# Reworking a nanobody against archaeal Gar1, mutation by mutation

The target is Gar1, an H/ACA RNA-protein complex protein from Stygiolobus; the sequence used may be only one domain of it. The binder is a nanobody, numbered straight along its chain rather than by an antibody scheme.

Target, Gar1: MTKIRLLETGNFYKISLGNKWLLEGKREIDYSKYNYIGKIIVTESGKRIAKVLDIIGNVNRPFILAEPLTNEKPTGKLFIEIVERKKGGRRK

Binder, starting design: EVQLVESGGGLVQAGGSLRLSCVASGIDLDLSMMAWYRQPPGNERDWVATIFDDTTSYADSVKGRFTVSRDNAKNTLYLQMNSLEPEDTATYYCWDFVSDIWGQGTLVTVSS

Co-folded model of the target and the binder:
Amino acid sequence: MTKIRLLETGNFYKISLGNKWLLEGKREIDYSKYNYIGKIIVTESGKRIAKVLDIIGNVNRPFILAEPLTNEKPTGKLFIEIVERKKGGRRK
Amino acid sequence: EVQLVESGGGLVQAGGSLRLSCVASGIDLDLSMMAWYRQPPGNERDWVATIFDDTTSYADSVKGRFTVSRDNAKNTLYLQMNSLEPEDTATYYCWDFVSDIWGQGTLVTVSS
């Protein structure tokens, strides 16, 4: 059984070298506790718009470096899609 | 197989209200992000509202007028539409993020 979790990022910050996106991270999140590289970034509408390349910066001001999948800069809230696999969901 | 079936559309005068339903089968709605989209005649589909867990989000054009909700016991997604305007005329679709399945849509026509 598959369940998704959407982990909110901060705002779109800027376009960086090589046409990558830089998103603000949330300082409340310890990005070292999970491998976010390769995870998909989605909008409030559920559109998949970028892929995480790296988490950079420092613990007090993290940034998410991402490869865009679209030509338009995002607006609104952004989320990292986390797929969780639940063992033993509801059984008969 | 996942199926989504919308209902509740119809003709309503401006200022009126409608409630749309989307009944799901083959998937538990509470395990996914669910959304309403709408397609005005001759136009592209536009995002309307999203619900995930207890979090809801709305397009600016519908904030304060529309409310998305769900009833997990009935596996049903709802869209309550108040203060309808002619610009809300569209075919409304529900969409499931996990399966990437769309319903067949329900037409809402708002007359002035």
């Amino acid at each position: 059984m598959t369940k998704i979790r959407l982990l909110e990022t901060g705002n779109f910050y800027k376009i960086s070298l090589g046409n990558k996106w830089l998103l603000e991270g949330k300082r409340e999140i310890d990005y070292s506790k999970y491998n976010y590289i390769g995870k998909i970034i989605v909008t409030e509408s559920g559109k998949r718009i970028a892929k995480v390349l790296d988490i950079i910066g420092n613990v007090n001001r993290p940034f998410i470096l991402a490869e865009p999948l679209t030509n338009e800069k995002p607006t609104g809230k952004l989320f990292i899609e986390i797929v969780e696999r639940k063992k033993g969901g509801r059984r008969k | 197989e996942v199926q989504l079936v919308e209902s509740g559309g119809g003709l309503v005068q401006a200022g009126g209200s409608l409630r749309l339903s989307c009944v799901a089968s083959g998937i538990d709605l509470d395990l996914s992000m669910m959304a309403w989209y709408r397609q005005p005649p001759g136009n592209e589909r536009d995002w309307v509202a999203t619900i995930f867990d207890d979090t809801t989000s709305y397009a600016d054009s519908v904030k304060g007028r529309f409310t998305v909700s769900r009833d997990n016991a009935k596996n049903t997604l709802y869209l309550q539409m108040n203060s309808l305007e002619p610009e809300d005329t569209a075919t409304y679709y529900c969409w499931d993020f996990v399966s990437d399945i769309w319903g067949q849509g329900t037409l809402v026509t708002v007359s002035s």

The starting design sits on a strand of the target running through Ile4 and Leu6, and on a loop around Glu44, Ser45 and Gly46. From CDR1, Leu31 packs against target Lys3 and pairs backbone to backbone with target Ile4, while Met33 rests on target Leu6 and Gly46. From CDR2, Phe52 covers target Leu6, the Thr50 side chain hydrogen-bonds to the backbone of target Glu44, and Ser57 both touches and hydrogen-bonds to Glu44. From CDR3, Phe97 has the widest reach, touching target Ile4, Val42, Gly46, Arg48 and Glu81; Trp95 packs on Gly46 and Val98 on Ile4. Two framework residues help: Tyr37 hydrogen-bonds to the backbone of target Ser45, and Trp47 packs on Glu44 and Ser45.

Every structure here is a model, and each effect on binding is read from a computed interface score, not from an experiment.

Each variant below is compared with the working design, meaning the best one so far.

## D28I, D53E, F97E and V98I

This four-mutation variant ranks far worse, so the starting design stays the working design. The model no longer places the binder confidently on the target. Before the change, binder Phe97 packs on five target residues, Val98 packs on Ile4, Asp28 just grazes Met1, and Asp53 has no steady partner. Swapping a large aromatic for a charged Glu97 plausibly hurts, but the four mutations come together and none can be singled out.

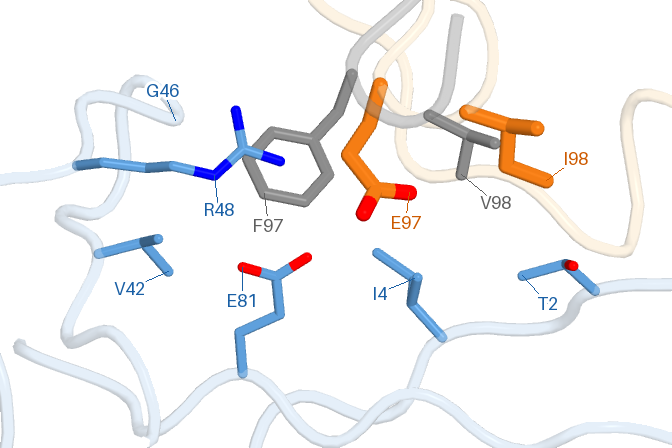
Close-up of F97E and V98I laid onto the earlier pose, with the old side chains gray, the new ones orange, and target residues Thr2, Ile4, Val42, Gly46, Arg48 and Glu81 blue. The close-ups each come from a single predicted structure, whose polar contacts are dashed; only those that persist from model to model count as bonds in the text.

## F52Q

This single mutation is predicted to destabilize the complex severely, and the working design is unchanged. Binder Phe52 packs on target Leu6; with Gln52, the predicted binding mode falls apart. The likely reason is polarity: glutamine is a poorer match than phenylalanine for a greasy leucine.

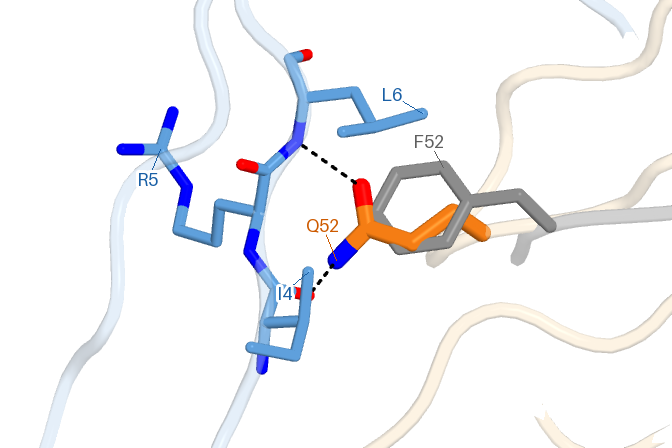
Close-up of F52Q, with target residues Ile4, Arg5 and Leu6 drawn.

## F97W

The calculation strongly disfavors this variant, so Phe97 stays. Tryptophan is also aromatic, yet the model finds no reliable placement for the binder once it is there. Phe97 already touches target Ile4, Val42, Gly46, Arg48 and Glu81, so the larger Trp97 may simply be too big for the space.

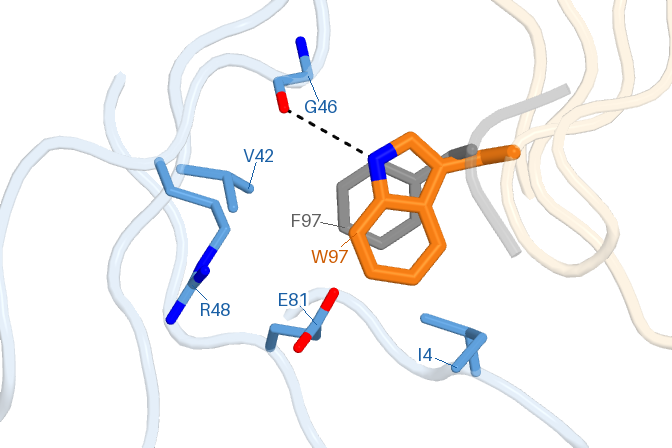
Close-up of F97W, with target residues Ile4, Val42, Gly46, Arg48 and Glu81 drawn.

## D30I

This variant ranks about level with the working design, which is kept. Binder residue 30, in CDR1, has no steady contact with the target as either Asp or Ile. That fits the neutral result: here, neither the charge nor the greasy replacement has a clear partner.

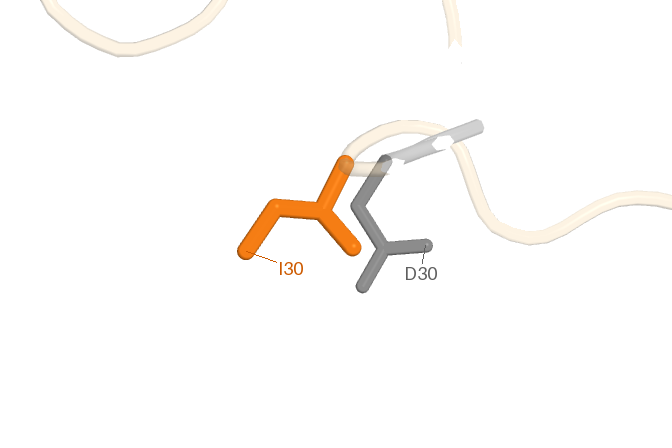
Close-up of D30I, with no target residue close enough to be drawn.

## F52L

A large predicted loss follows, and Phe52 remains. Leucine is still hydrophobic, but the contact with target Leu6 is no longer modelled with any confidence. Losing the bulk of the aromatic ring is a plausible cause, which would mean that greasiness alone is not enough at this position in this design.

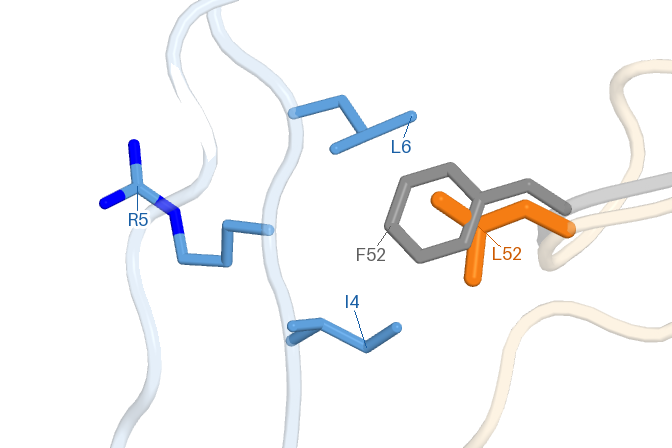
Close-up of F52L, with target residues Ile4, Arg5 and Leu6 drawn.

## S32D

This CDR1 variant ranks far worse and is not carried forward. Binder Ser32 only brushes target Ile4, so there is little contact to lose, yet the predicted complex does not survive the change. A negative charge next to a hydrophobic isoleucine is probably unwelcome, though the contacts alone don't explain so large an effect.

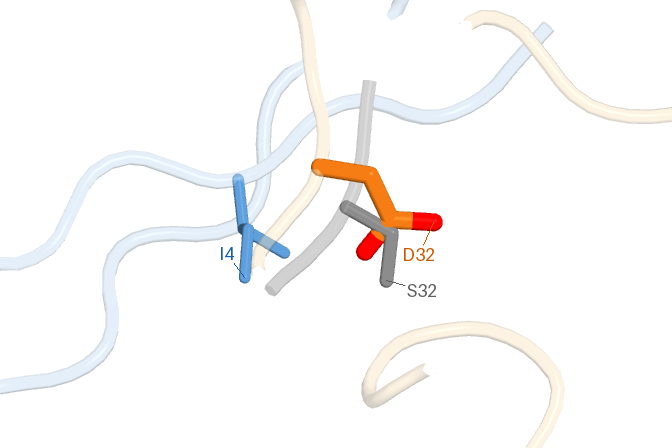
Close-up of S32D, with target residue Ile4 drawn.

## F52M

Methionine at position 52 is expected to reduce affinity greatly, leaving the working design as it was. It is long, flexible and hydrophobic, but the model cannot settle on a pose that keeps the packing Phe52 has on target Leu6. As with leucine, the missing aromatic ring may be what matters.

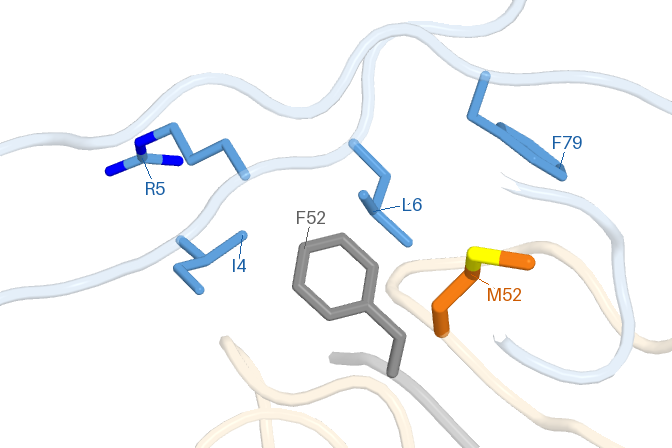
Close-up of F52M, with target residues Ile4, Arg5, Leu6 and Phe79 drawn.

## M33S

The complex is predicted to be heavily destabilized, so Met33 stays. In the working design this CDR1 side chain packs on target Leu6 and Gly46; with serine, no dependable interface is predicted. Serine is both smaller and more polar, so it likely gives up most of the hydrophobic cover over Leu6.

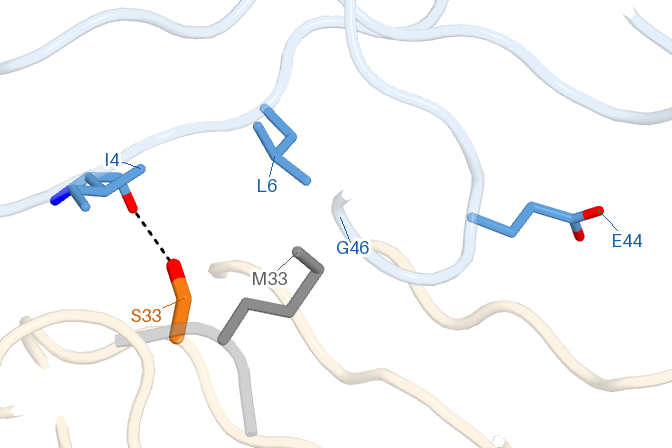
Close-up of M33S, with target residues Ile4, Leu6, Glu44 and Gly46 drawn.

## D28Y, T50W, F52L and S57T

Together these mutations rank far worse, and none is kept. The positions they alter include Thr50, whose side chain hydrogen-bonds to the backbone of target Glu44, and Ser57, which bonds to Glu44 as well. Tryptophan cannot replace threonine's hydroxyl, but F52L already fails alone in this same design, so the other three mutations can't be judged from this result.

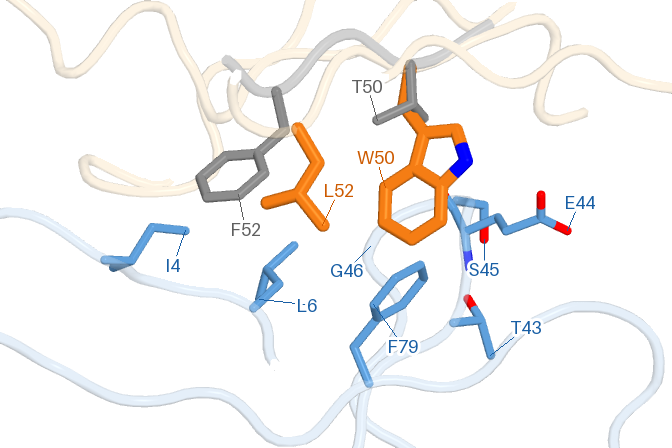
Close-up of F52L and T50W laid onto the earlier pose, with target residues Ile4, Leu6, Thr43, Glu44, Ser45, Gly46 and Phe79 drawn.

## D28Y, L31I, T50L and F52Y

This combination is also strongly disfavored by the calculation, and the starting design still stands. It changes Leu31, which packs on target Lys3, along with Thr50 and Phe52, and the model loses the binding mode. Leucine at 50 lacks the hydroxyl that threonine uses to reach Glu44's backbone, a possible contributor. Still, the blame can't be divided, and F52Y in particular remains untested by itself.

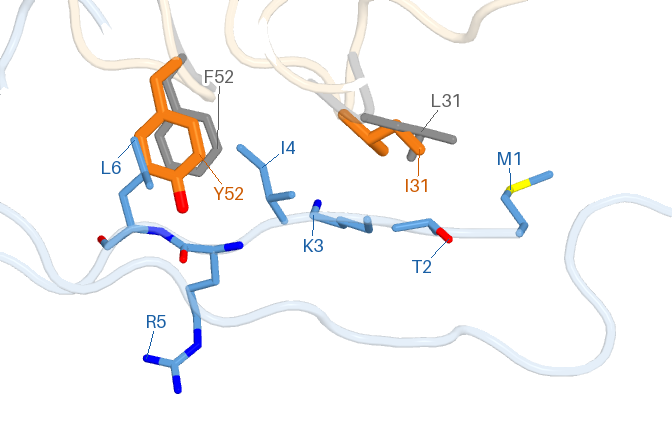
Close-up of F52Y and L31I laid onto the earlier pose, with target residues Met1, Thr2, Lys3, Ile4, Arg5 and Leu6 drawn.

## S57L

This variant ranks far better and becomes the new working design. Binder Ser57 gives up its hydrogen bond to target Glu44, but Leu57 still packs on Glu44 and now reaches target Phe79 too. Hydrophobic contact with that phenylalanine plausibly outweighs the lost bond. Elsewhere, the backbone of binder Asp30 gains a hydrogen bond to target Lys3, and Asp53 forms a salt bridge with the same lysine.

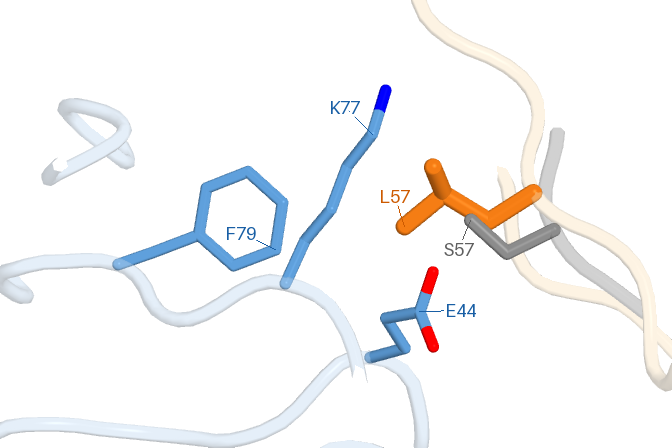
Close-up of S57L, with target residues Glu44, Lys77 and Phe79 drawn.

## L31K, F52L, L57Y and F97M

Made in the Leu57 design, this variant brings a large predicted loss and is dropped. Phe52 now packs on target Phe79 as well as Leu6, and Leu31 on Met1 as well as Lys3, so several working contacts are disturbed at once. L31K also sets a positive charge near target Lys3, which probably doesn't help, but no single mutation can be held responsible.

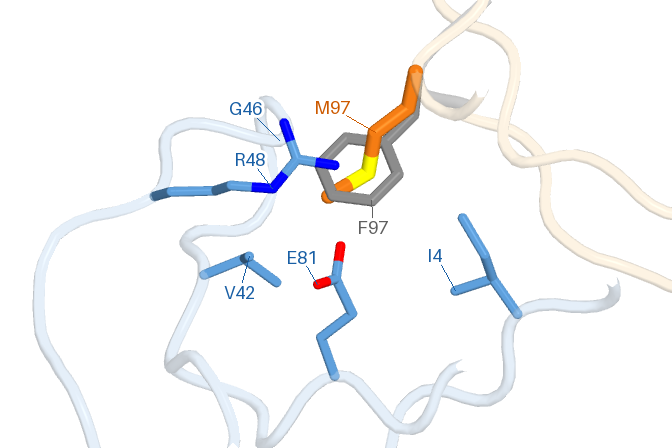
Close-up of F97M, with target residues Ile4, Val42, Gly46, Arg48 and Glu81 drawn.

## L31Y, T50I, F52L and F97I

The complex is again predicted to be badly destabilized, and the Leu57 design carries on. Both Phe52 and Phe97 lose their aromatic rings here, and Ile50 lacks the hydroxyl that lets Thr50 bond to the backbone of target Glu44. Any of these could matter; the variant doesn't say which does.

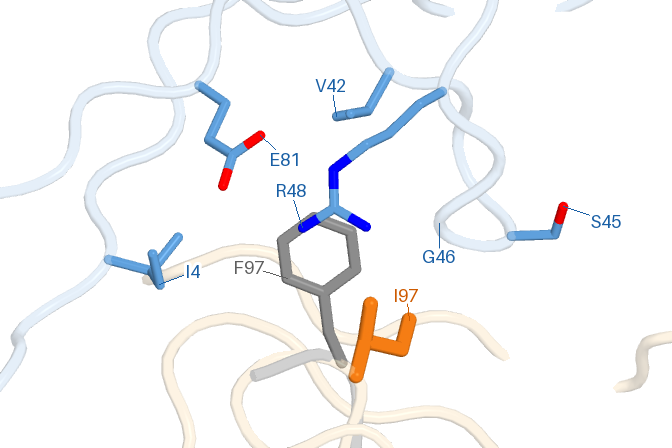
Close-up of F97I laid onto the earlier pose, with target residues Ile4, Val42, Ser45, Gly46, Arg48 and Glu81 drawn.

## F97Y

This mutation is predicted to stabilize the complex, and Tyr97 joins Leu57 in the working design. The new side chain keeps Phe97's packing on target Val42, Gly46, Arg48 and Glu81, touches Ile4 as well, and adds hydrogen bonds to Arg48 and Glu81. Tyrosine is essentially phenylalanine plus a hydroxyl, so the likely benefit is polar bonding without losing the ring.

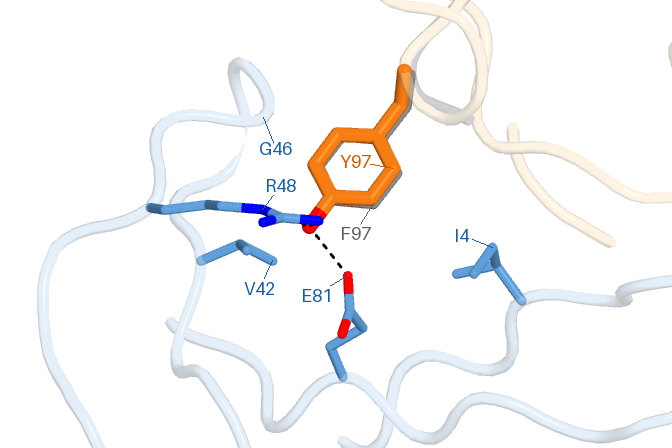
Close-up of F97Y, with target residues Ile4, Val42, Gly46, Arg48 and Glu81 drawn.

## F52M, retested with Leu57 and Tyr97

Methionine ranks worse here too, so Phe52 stays. This time the binding mode holds: Met52 packs on target Ile4, Arg5 and Leu6, but no longer on Phe79. Giving up an aromatic partner for that phenylalanine may account for the loss, even with the added neighbors.

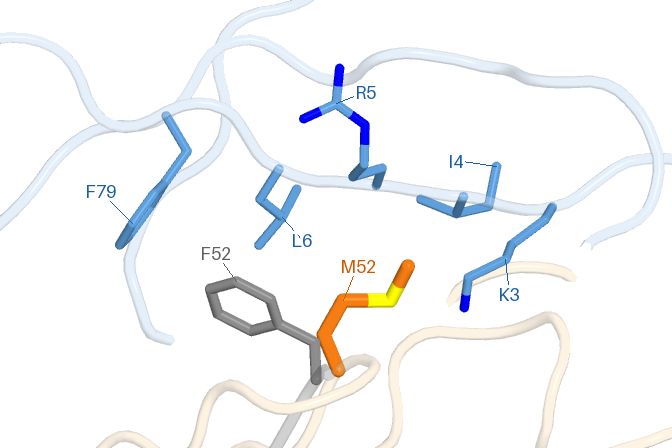
Close-up of F52M, with target residues Lys3, Ile4, Arg5, Leu6 and Phe79 drawn.

## D53Y

A predicted loss results, and Asp53 is retained. Binder Asp53 holds a salt bridge with target Lys3; Tyr53 replaces it with a hydrogen bond to Lys3 and packing on Lys3 and Arg5. More contact doesn't mean a better rank here, probably because the negative charge suits a positively charged lysine.

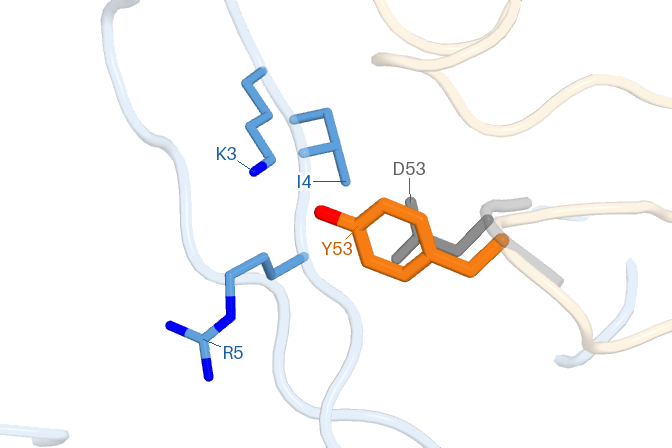
Close-up of D53Y, with target residues Lys3, Ile4 and Arg5 drawn.

## L31M

This variant comes out essentially even, so the working design keeps leucine. Met31 has the same contacts as Leu31: packing on target Met1, Lys3 and Lys86, plus the backbone-to-backbone hydrogen bond with Ile4. Two hydrophobic side chains of similar size appear interchangeable here.

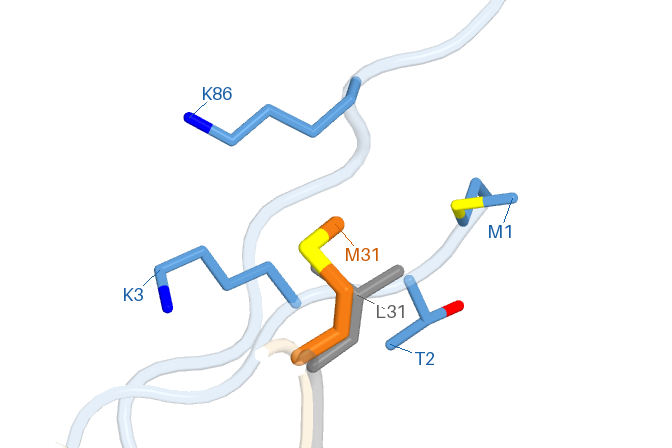
Close-up of L31M, with target residues Met1, Thr2, Lys3 and Lys86 drawn.

## T50L, F52I, D53F and Y97P

These four mutations rank far worse as a set, and the working design is untouched. They remove the side chains behind the Thr50 hydrogen bond, the Asp53 salt bridge and the Tyr97 hydrogen bonds to target Arg48 and Glu81. Losing so much polar bonding is a reasonable explanation, though the share owed to each mutation is unknown.

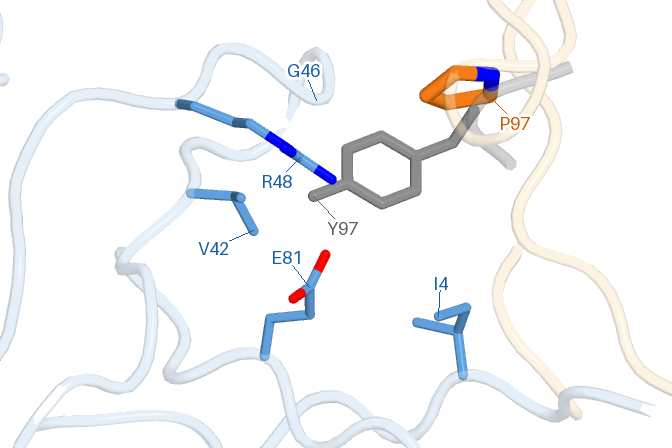
Close-up of Y97P laid onto the earlier pose, with target residues Ile4, Val42, Gly46, Arg48 and Glu81 drawn.

## F52V, T55I, T56I and V98L

This set is favored by the calculation and becomes the working design. Val52 loses Phe52's contact with target Phe79 but packs on Ile4 and Leu6. Ile55 newly packs on Leu6, Leu98 keeps Val98's contact with Ile4, and Ile56 finds no steady partner. Asp53 also packs on Arg5, while Leu31 lets go of Lys86. Extra hydrophobic cover over Leu6 may help, but the gain belongs to the group.

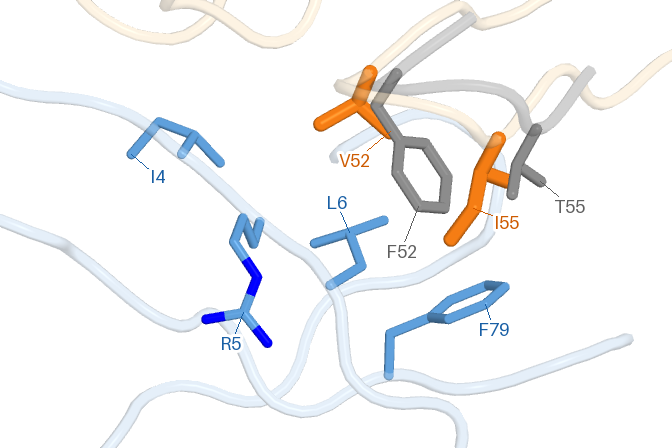
Close-up of F52V and T55I, with target residues Ile4, Arg5, Leu6 and Phe79 drawn.

## The final design

The last working design is the best overall. It carries F52V, T55I, T56I, S57L, F97Y and V98L, and is predicted to be far better than the start, with a confidently modelled interface.

Binder, final design: EVQLVESGGGLVQAGGSLRLSCVASGIDLDLSMMAWYRQPPGNERDWVATIVDDIILYADSVKGRFTVSRDNAKNTLYLQMNSLEPEDTATYYCWDYLSDIWGQGTLVTVSS

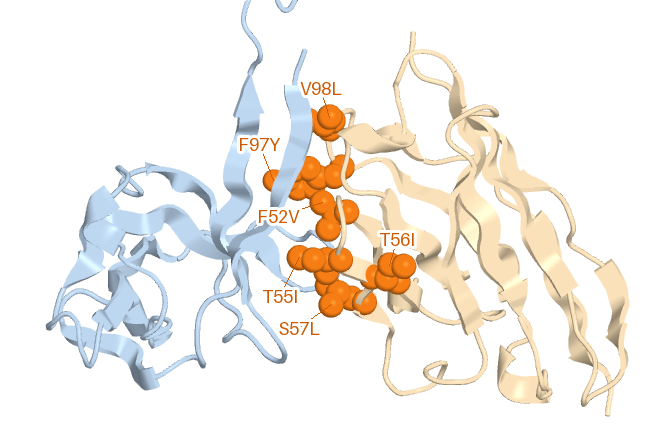
The whole final complex, with the target pale blue, the binder pale orange, and the side chains that differ from the start shown as orange spheres.

## What this target wants from a binder

The predictions favor a mostly hydrophobic face over target Ile4, Leu6 and Phe79, with a few well-placed polar contacts around it.

Position 97 favors an aromatic of the right size that can also hydrogen-bond. Tyrosine beats phenylalanine, and tryptophan fails alone. Glu, Met, Ile and Pro appear only in failed combinations, so they are doubtful rather than excluded.

Position 57 favors leucine over serine, reaching Phe79 while still touching Glu44. Position 33 favors methionine over the small, polar serine. Position 31 accepts leucine or methionine alike.

Position 52 depends on its surroundings. Gln, Leu and Met each fail alone in the starting design, and Met is still worse later, yet valine is accepted alongside T55I, T56I and V98L. It's safest to change this residue together with its neighbors, and to avoid a polar side chain.

Position 53 favors a negative charge facing Lys3: aspartate outranks tyrosine. Threonine at 50 is worth keeping for its bond to Glu44's backbone, although its replacements were only tried in groups. At position 32, avoid aspartate near Ile4. Position 30 tolerated isoleucine in the starting design, but that was before its backbone bond to Lys3 appeared.